Side chains at the interface of a minibinder and a HAD hydrolase

The surface this minibinder covers is a largely helical patch, edged by loops, on a putative HAD superfamily hydrolase from Sporolactobacillus. It mixes aromatic and aliphatic side chains with charged ones. All structures here are models, and every verdict on binding comes from a computed assessment of the interface rather than an experiment.

The target sequence is: METKEWIFFDLGSTLIDESAQENYIVRQMSRALATLGCSYSADYIRHLREEACKAYKHTANDVLPSLVENDEQYEFVRSKAVYLPEQEFLYPKVIELLSDLSARYHLGIIANQSDDAQERMKKLNIHEYFSVFALSGELGIKKPDARIFSYALEQAGCTPGEAYMVGDRLDFDIYPANKLRMKTIRVLQGMARLQKPKNSDYVPTMTVRAVDDLRKMLHKKR

The 65-residue binder starts as: SMTKKERQRKVIKHLADLIQDEEIKEELLKIVDEAGDDVTEAIEKAAKYLKENGYDNLADLVLEL

A model of the two together, with the target as the first chain:
């Protein structure tokens, strides 16, 4: 009997639709900046974050410093633009997808998330499908650092060639997994759908428009 | 505390930092510096230069300042 392969998933913009959360965050940033005398619309901030993402930058860490004068203002705006779990929604058919794939694959998570990520996955009814969790808030290591991927592979007890990485960001998900010689699947969901590969190291093994399309792509049983 | 003009110049310089092509980035920064206190001129020239070099979305962000 052949060893089951592994599929590791990102969370944001891969299994979890962050569009409502993103809209909330940029509105709160706009409001907080306005109280500091800085007039930027939510749409303007959203477009700045899109351009940062396309340039392989962090949409929060690499944008907000350009809009404030100092660290005090930075922390003030960050304190107002907090994450709201009730704005988390699964993409269509994610639970059916995970149920179907778990019959043929071992499933794991590799994600940059706060330390409450496993509790949030339980509330979304997806936690039960995964047996390995490589979460930055638990490990103190984050993507694109190869060590979070190596940790996941070690916990899985598999080689890179026996594993897929599924994610949206070419710089955070695809590139580091490619460098470890994992197979990679890019989903064209969320802001990172606008990214283009810098070079061949950023080219995924496969690309799908929606994460549920993996059903057809990975329909093999042996 | 920063004036509106100073904030506008800071955002243009941030957008320049998103540009991978060093020659284009350097020319954009030069346009901003040469405009000095005339932020309207900096905006107009920077946006024109960005459009001429295929950075239409960045140019739109500059024009909305």

The binder meets the target mainly through its first and fourth helices. Substitutions are always in the binder, and each variant is compared with the parent sequence, the best design up to that point.

What follows from p.Arg7Ile, when Arg7 in the first helix rests against the target's Cys38? The variant scores far below the parent sequence, and no reliable bound structure emerges. A long, flexible side chain may suit this target loop better than a short, β-branched one.

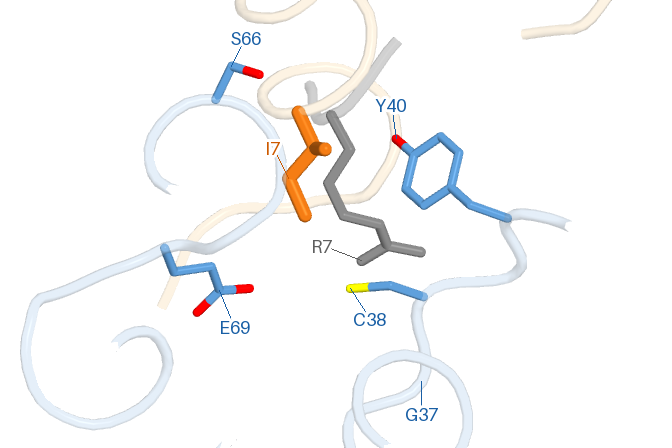
The site of p.Arg7Ile near target Gly37, Cys38 and Tyr40, with the old side chain gray, the new one orange and target residues blue. Throughout, dashed lines are the polar contacts of just the one model drawn; the text goes by what most predictions agree on, which may be fewer bonds.

How do p.Leu18Ser, p.Gln20Glu and p.Ile24Thr fare together? Leu18, in the first helix, lies against target Glu51, Ala52 and Ala55; Gln20, in a loop, grazes target Lys198; and Ile24, in the second helix, makes no lasting contact. The modelled interface deteriorates. Ser18 hydrogen-bonds to Glu51, including its backbone, but leaves the alanines, while Glu20 and Thr24 have no stable partner. Lost nonpolar packing is a plausible cause, though no substitution is isolated.

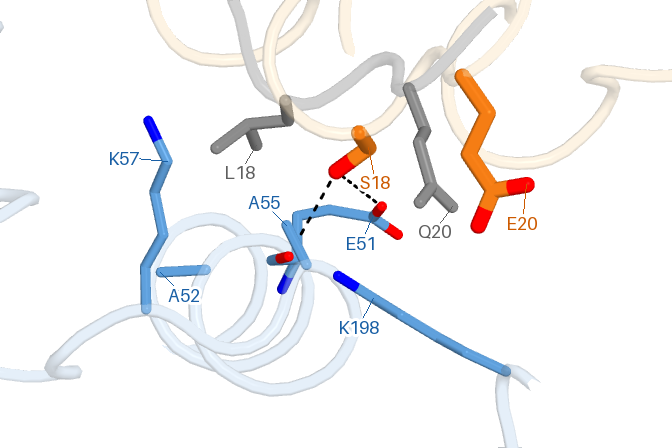
Substitutions p.Leu18Ser and p.Gln20Glu with target Glu51, Ala52, Ala55 and Lys198.

What about combining p.Met2Ile, p.Leu58Ile and p.Leu65Tyr? Met2, near the N-terminus, touches target Glu69 and shares a backbone hydrogen bond with it. Leu58 in the fourth helix meets target Glu51, and the terminal Leu65 meets target Tyr44. The combination is predicted to impair binding severely and yields no dependable pose. Added branching or bulk could be responsible, but the effects cannot be separated.

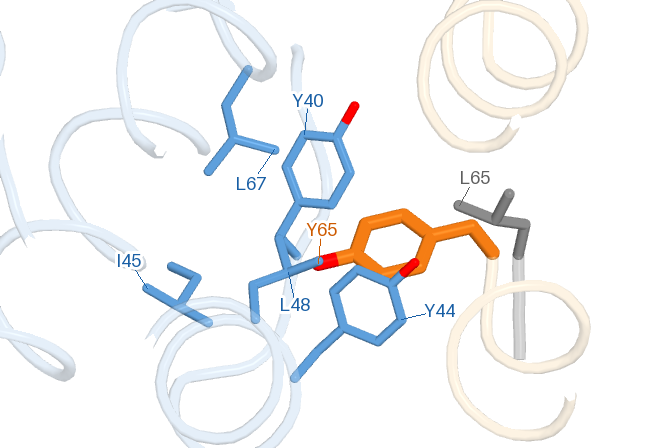
Substitution p.Leu65Tyr, laid onto the earlier design's pose, near target Tyr40, Tyr44 and Leu48.

How does p.Leu18Val alone affect the spot where leucine covers target Glu51, Ala52 and Ala55? The modelled interface deteriorates sharply, leaving the binder's placement uncertain. Valine is nonpolar too, but it is shorter and less favorable in a helix, so reach and shape probably matter here.

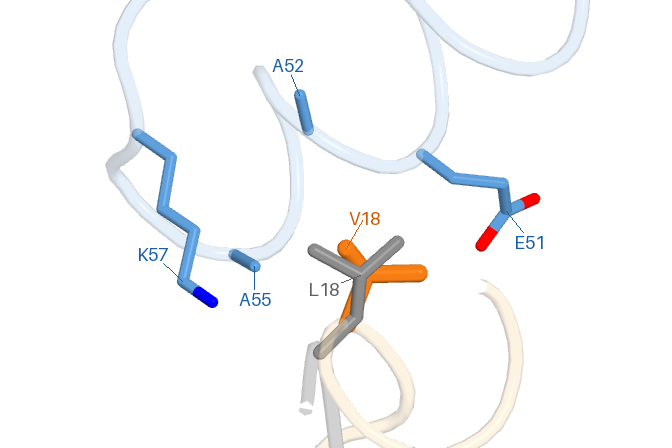
Substitution p.Leu18Val beside target Glu51, Ala52 and Ala55.

Leu65 ends the chain against the target's Tyr44, so what does p.Leu65Pro do? This variant falls far below the parent sequence, with no trustworthy complex. Proline restricts the backbone and lacks leucine's reach, which may cost the contact with the aromatic ring.

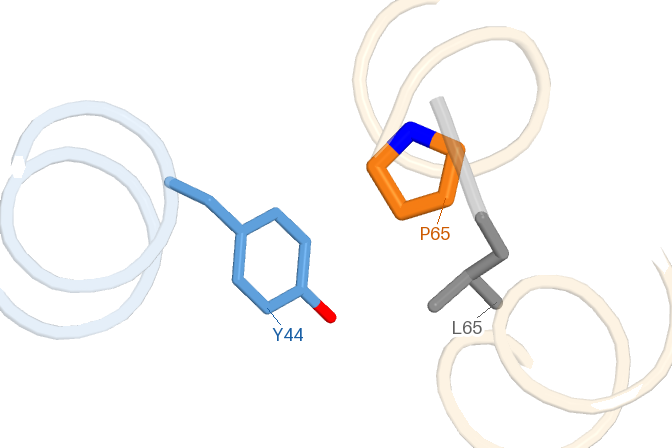
Substitution p.Leu65Pro next to target Tyr44.

What happens with p.Lys10Pro? Lys10, in the first helix, hydrogen-bonds to the backbone of target Pro65 and Val68 and leans on Ser66. A large loss of binding is predicted, and the model finds no convincing arrangement. Proline cannot donate those hydrogen bonds and probably also distorts the helix.

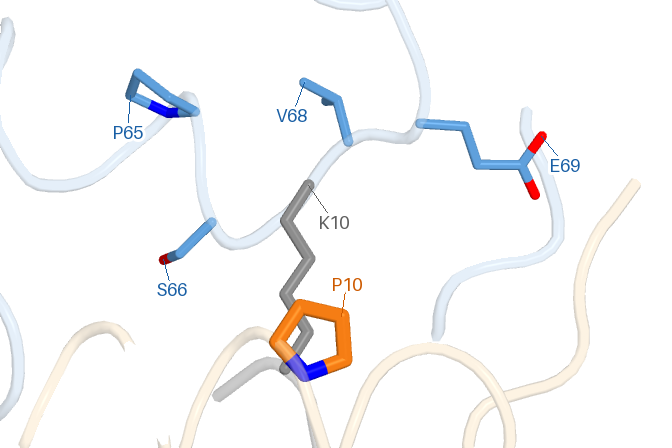
Substitution p.Lys10Pro with target Pro65, Ser66 and Val68.

Where do p.Ser1Ala, p.Leu18Glu and p.Leu61Phe leave the design? Ser1 brushes target Glu69, and Leu18 covers target Glu51, Ala52 and Ala55. Leu61, in the fourth helix, nestles among target Tyr44, His47, Leu48 and Glu51, with a backbone hydrogen bond to Tyr44. The variant scores far below the parent sequence and cannot be positioned reliably. An acid near Glu51 or a ring crowding Leu61's site could each contribute; this variant cannot distinguish them.

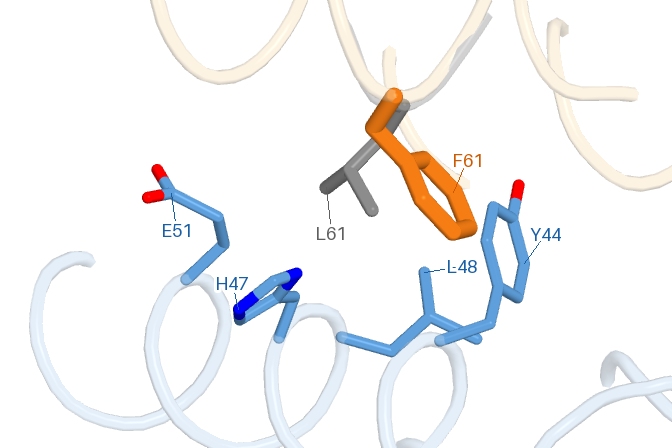
Substitution p.Leu61Phe, laid onto the earlier design's pose, among target Tyr44, His47, Leu48 and Glu51.

What is the effect of p.Leu18Met on leucine's patch of target Glu51, Ala52 and Ala55? It is predicted to impair binding. Methionine reaches the same residues, so the contacts do not explain the decline. Its more flexible chain may fit less snugly than leucine.

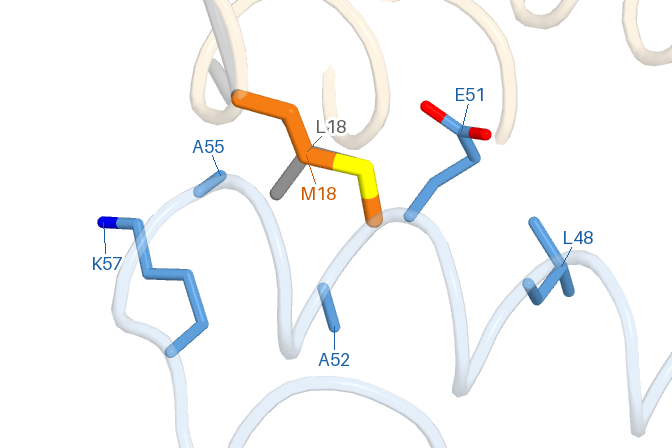
Substitution p.Leu18Met beside target Glu51, Ala52 and Ala55.

Asp17, in the first helix, forms a salt bridge with the target's Lys57; how does p.Asp17Ser compare? The variant scores above the parent sequence and takes its place. Ser17 only skims Lys57, so no new contact accounts for the gain. Exposed salt bridges often contribute little, and shedding a negative charge might help near the target's acidic residues.

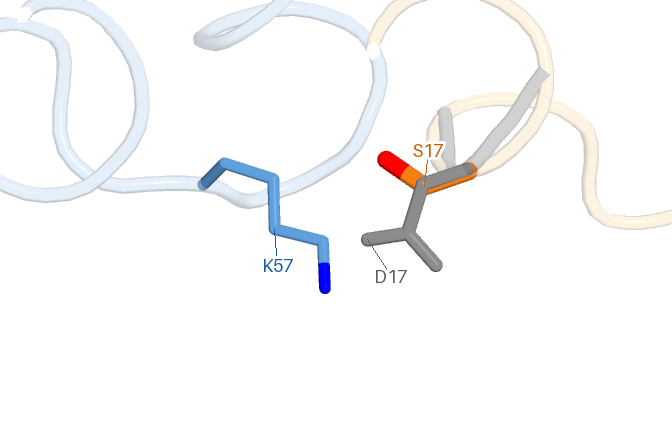
Substitution p.Asp17Ser near target Lys57.

What comes of p.Leu15Glu, at a first-helix position that only lightly meets target Leu48? The modelled interface deteriorates greatly, and no credible pose remains. Despite its marginal contact, Leu15 may support the binder's fold or border a nonpolar area where a charge is costly.

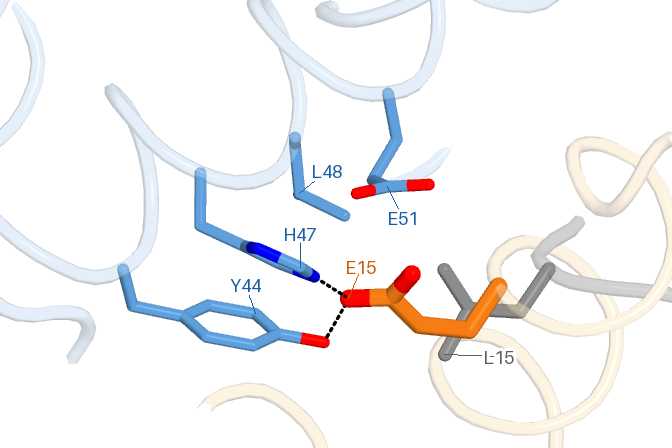
Substitution p.Leu15Glu near target Tyr44, His47, Leu48 and Glu51.

How does the design respond to p.His14Phe, where the first helix's histidine sits against target Ser66? The modelled interface improves greatly, and this variant becomes the parent sequence, retaining Ser17. Phe14 keeps Ser66 and extends to target Leu48, Asp62 and Val63. Binder Leu15 now settles against Leu48, Leu18 adds target Lys57, and binder Asn57 hydrogen-bonds to target Glu51. The larger, more hydrophobic ring probably fills the space between the target's helices and seats its neighbors better.

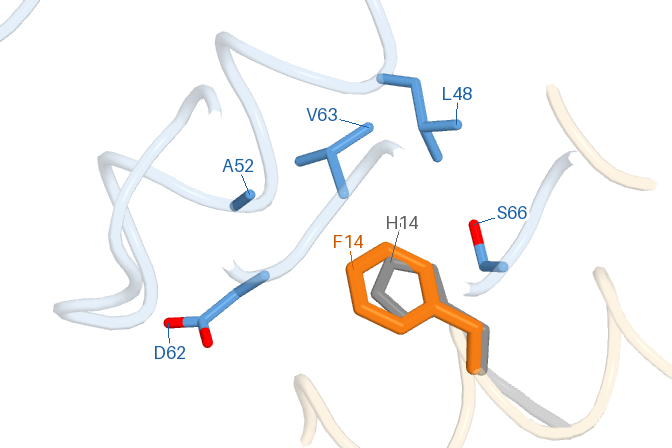
Substitution p.His14Phe among target Leu48, Asp62, Val63 and Ser66.

What results from p.Arg7Tyr, p.Phe14Asp and p.Leu65Met together? In this parent sequence, Arg7 touches target Cys38 and hydrogen-bonds to the backbone of Gly37. Phe14 contacts target Leu48, Asp62, Val63 and Ser66, while Leu65 grazes target Tyr40 and Tyr44. Predicted binding is badly impaired, with no well-defined complex. Trading a ring for an acid beside Asp62 is a likely culprit, although the other substitutions may share the blame.

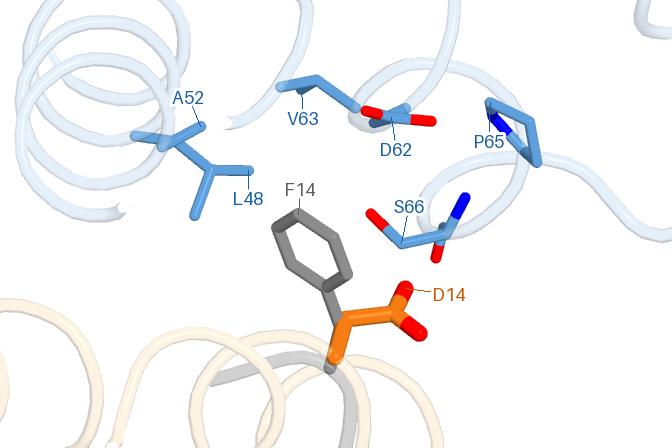
Substitution p.Phe14Asp, laid onto the earlier design's pose, near target Leu48, Asp62, Val63 and Ser66.

And p.Arg7Val alone, replacing the arginine that engages target Gly37 and Cys38? It scores below the parent sequence. Val7 touches target Cys38, Tyr40 and Leu67 but loses the hydrogen bond to Gly37. Binder Met2 finds new neighbors while giving up its bond to target Glu69, Phe14 slips off target Leu48, and binder Asn57 loses its bond to target Glu51. As with isoleucine, a β-branched replacement seems to unsettle the binder's seating.

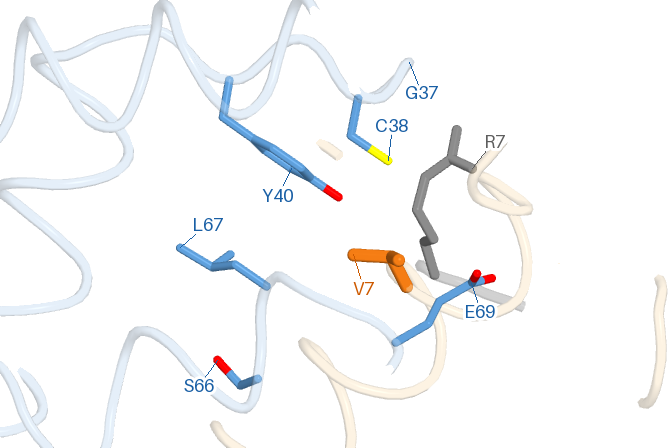
Substitution p.Arg7Val with target Gly37, Cys38, Tyr40 and Leu67.

What does p.Leu18Glu do by itself, now that leucine touches target Glu51, Ala52, Ala55 and Lys57? The variant scores far below the parent sequence. Glu18 keeps those neighbors and adds a hydrogen bond to the Ala52 backbone, but binder Phe14 and Leu15 both lose target Leu48, with Phe14 picking up Lys57. A carboxylate against alanines and close to Glu51 probably costs more than the hydrogen bond returns.

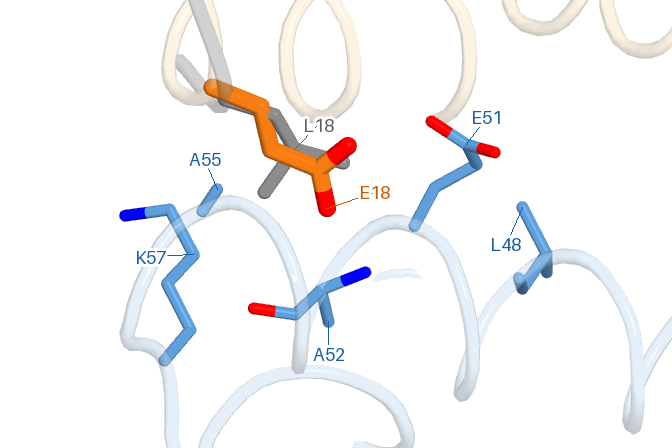
Substitution p.Leu18Glu near target Leu48, Glu51, Ala52, Ala55 and Lys57.

How do p.Phe14Tyr, p.Ala46Gly and p.Asn57Ser perform as a group? Phe14 lies among target Leu48, Asp62, Val63 and Ser66; Ala46, in the third helix, has no persistent target contact; and Asn57, in the fourth, hydrogen-bonds to target Glu51. Together they are predicted to improve binding, and all are kept. Tyr14 preserves the ring's contacts and adds a hydrogen bond to Asp62. Ser57 bonds to target His47 as well as Glu51, while Gly46 stays out of the interface. The added hydrogen bonds may explain the gain, but no single substitution can be credited.

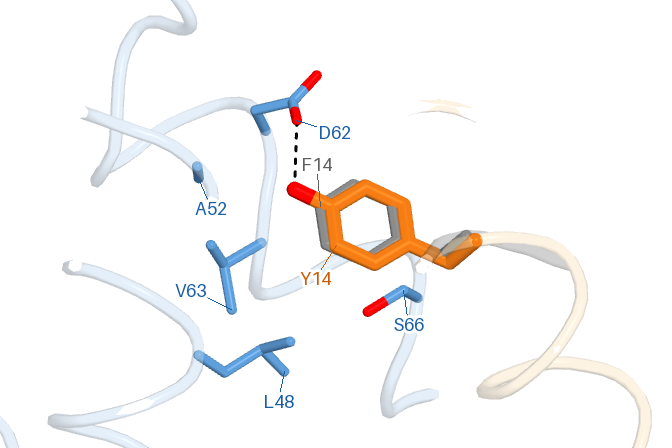
Substitution p.Phe14Tyr among target Leu48, Asp62, Val63 and Ser66.

This last variant is the best overall. It carries p.His14Tyr, p.Asp17Ser, p.Ala46Gly and p.Asn57Ser relative to the starting design, scores far above it, and has a confidently modelled interface.

Its sequence is: SMTKKERQRKVIKYLASLIQDEEIKEELLKIVDEAGDDVTEAIEKGAKYLKENGYDSLADLVLEL

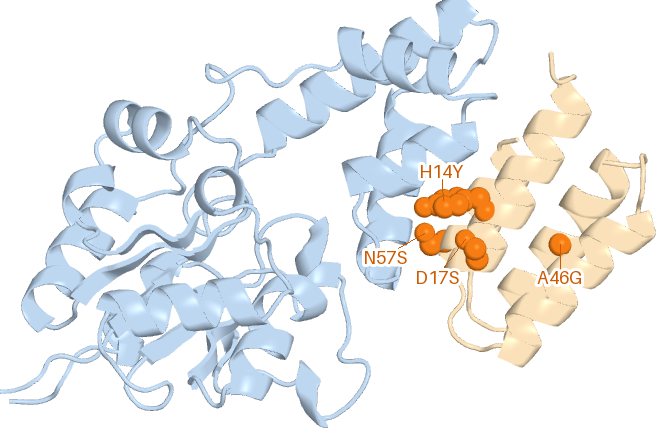
The whole final complex, with the target pale blue, the binder pale orange and side chains that differ from the start as orange spheres.

For this target, the predictions favor an aromatic ring at binder position 14, among target Leu48, Asp62, Val63 and Ser66. Phenylalanine gives a large gain on its own, and tyrosine can also hydrogen-bond to Asp62. They favor leucine at 15, against target Leu48, and at 18, over target Glu51, Ala52 and Ala55, where even valine and methionine fall short. Toward the target's loops, they favor keeping Arg7 by Cys38 and Lys10 by the backbone of Pro65 and Val68, with binder Met2 and Val11 meeting Glu69 and Tyr40.

At the binder's other end, Leu58, Leu61, Glu64 and Leu65 cover the target helix from Tyr44 to Glu51, though of these only Leu65 is tested alone. Serine is preferred to aspartate at binder position 17, and it appears compatible with target His47 and Glu51 at binder position 57. The predictions disfavor glutamate at 15 or 18, proline at 10 or 65, and isoleucine or valine at 7. Hydrogen bonds appear most useful when they add to nonpolar packing without displacing it.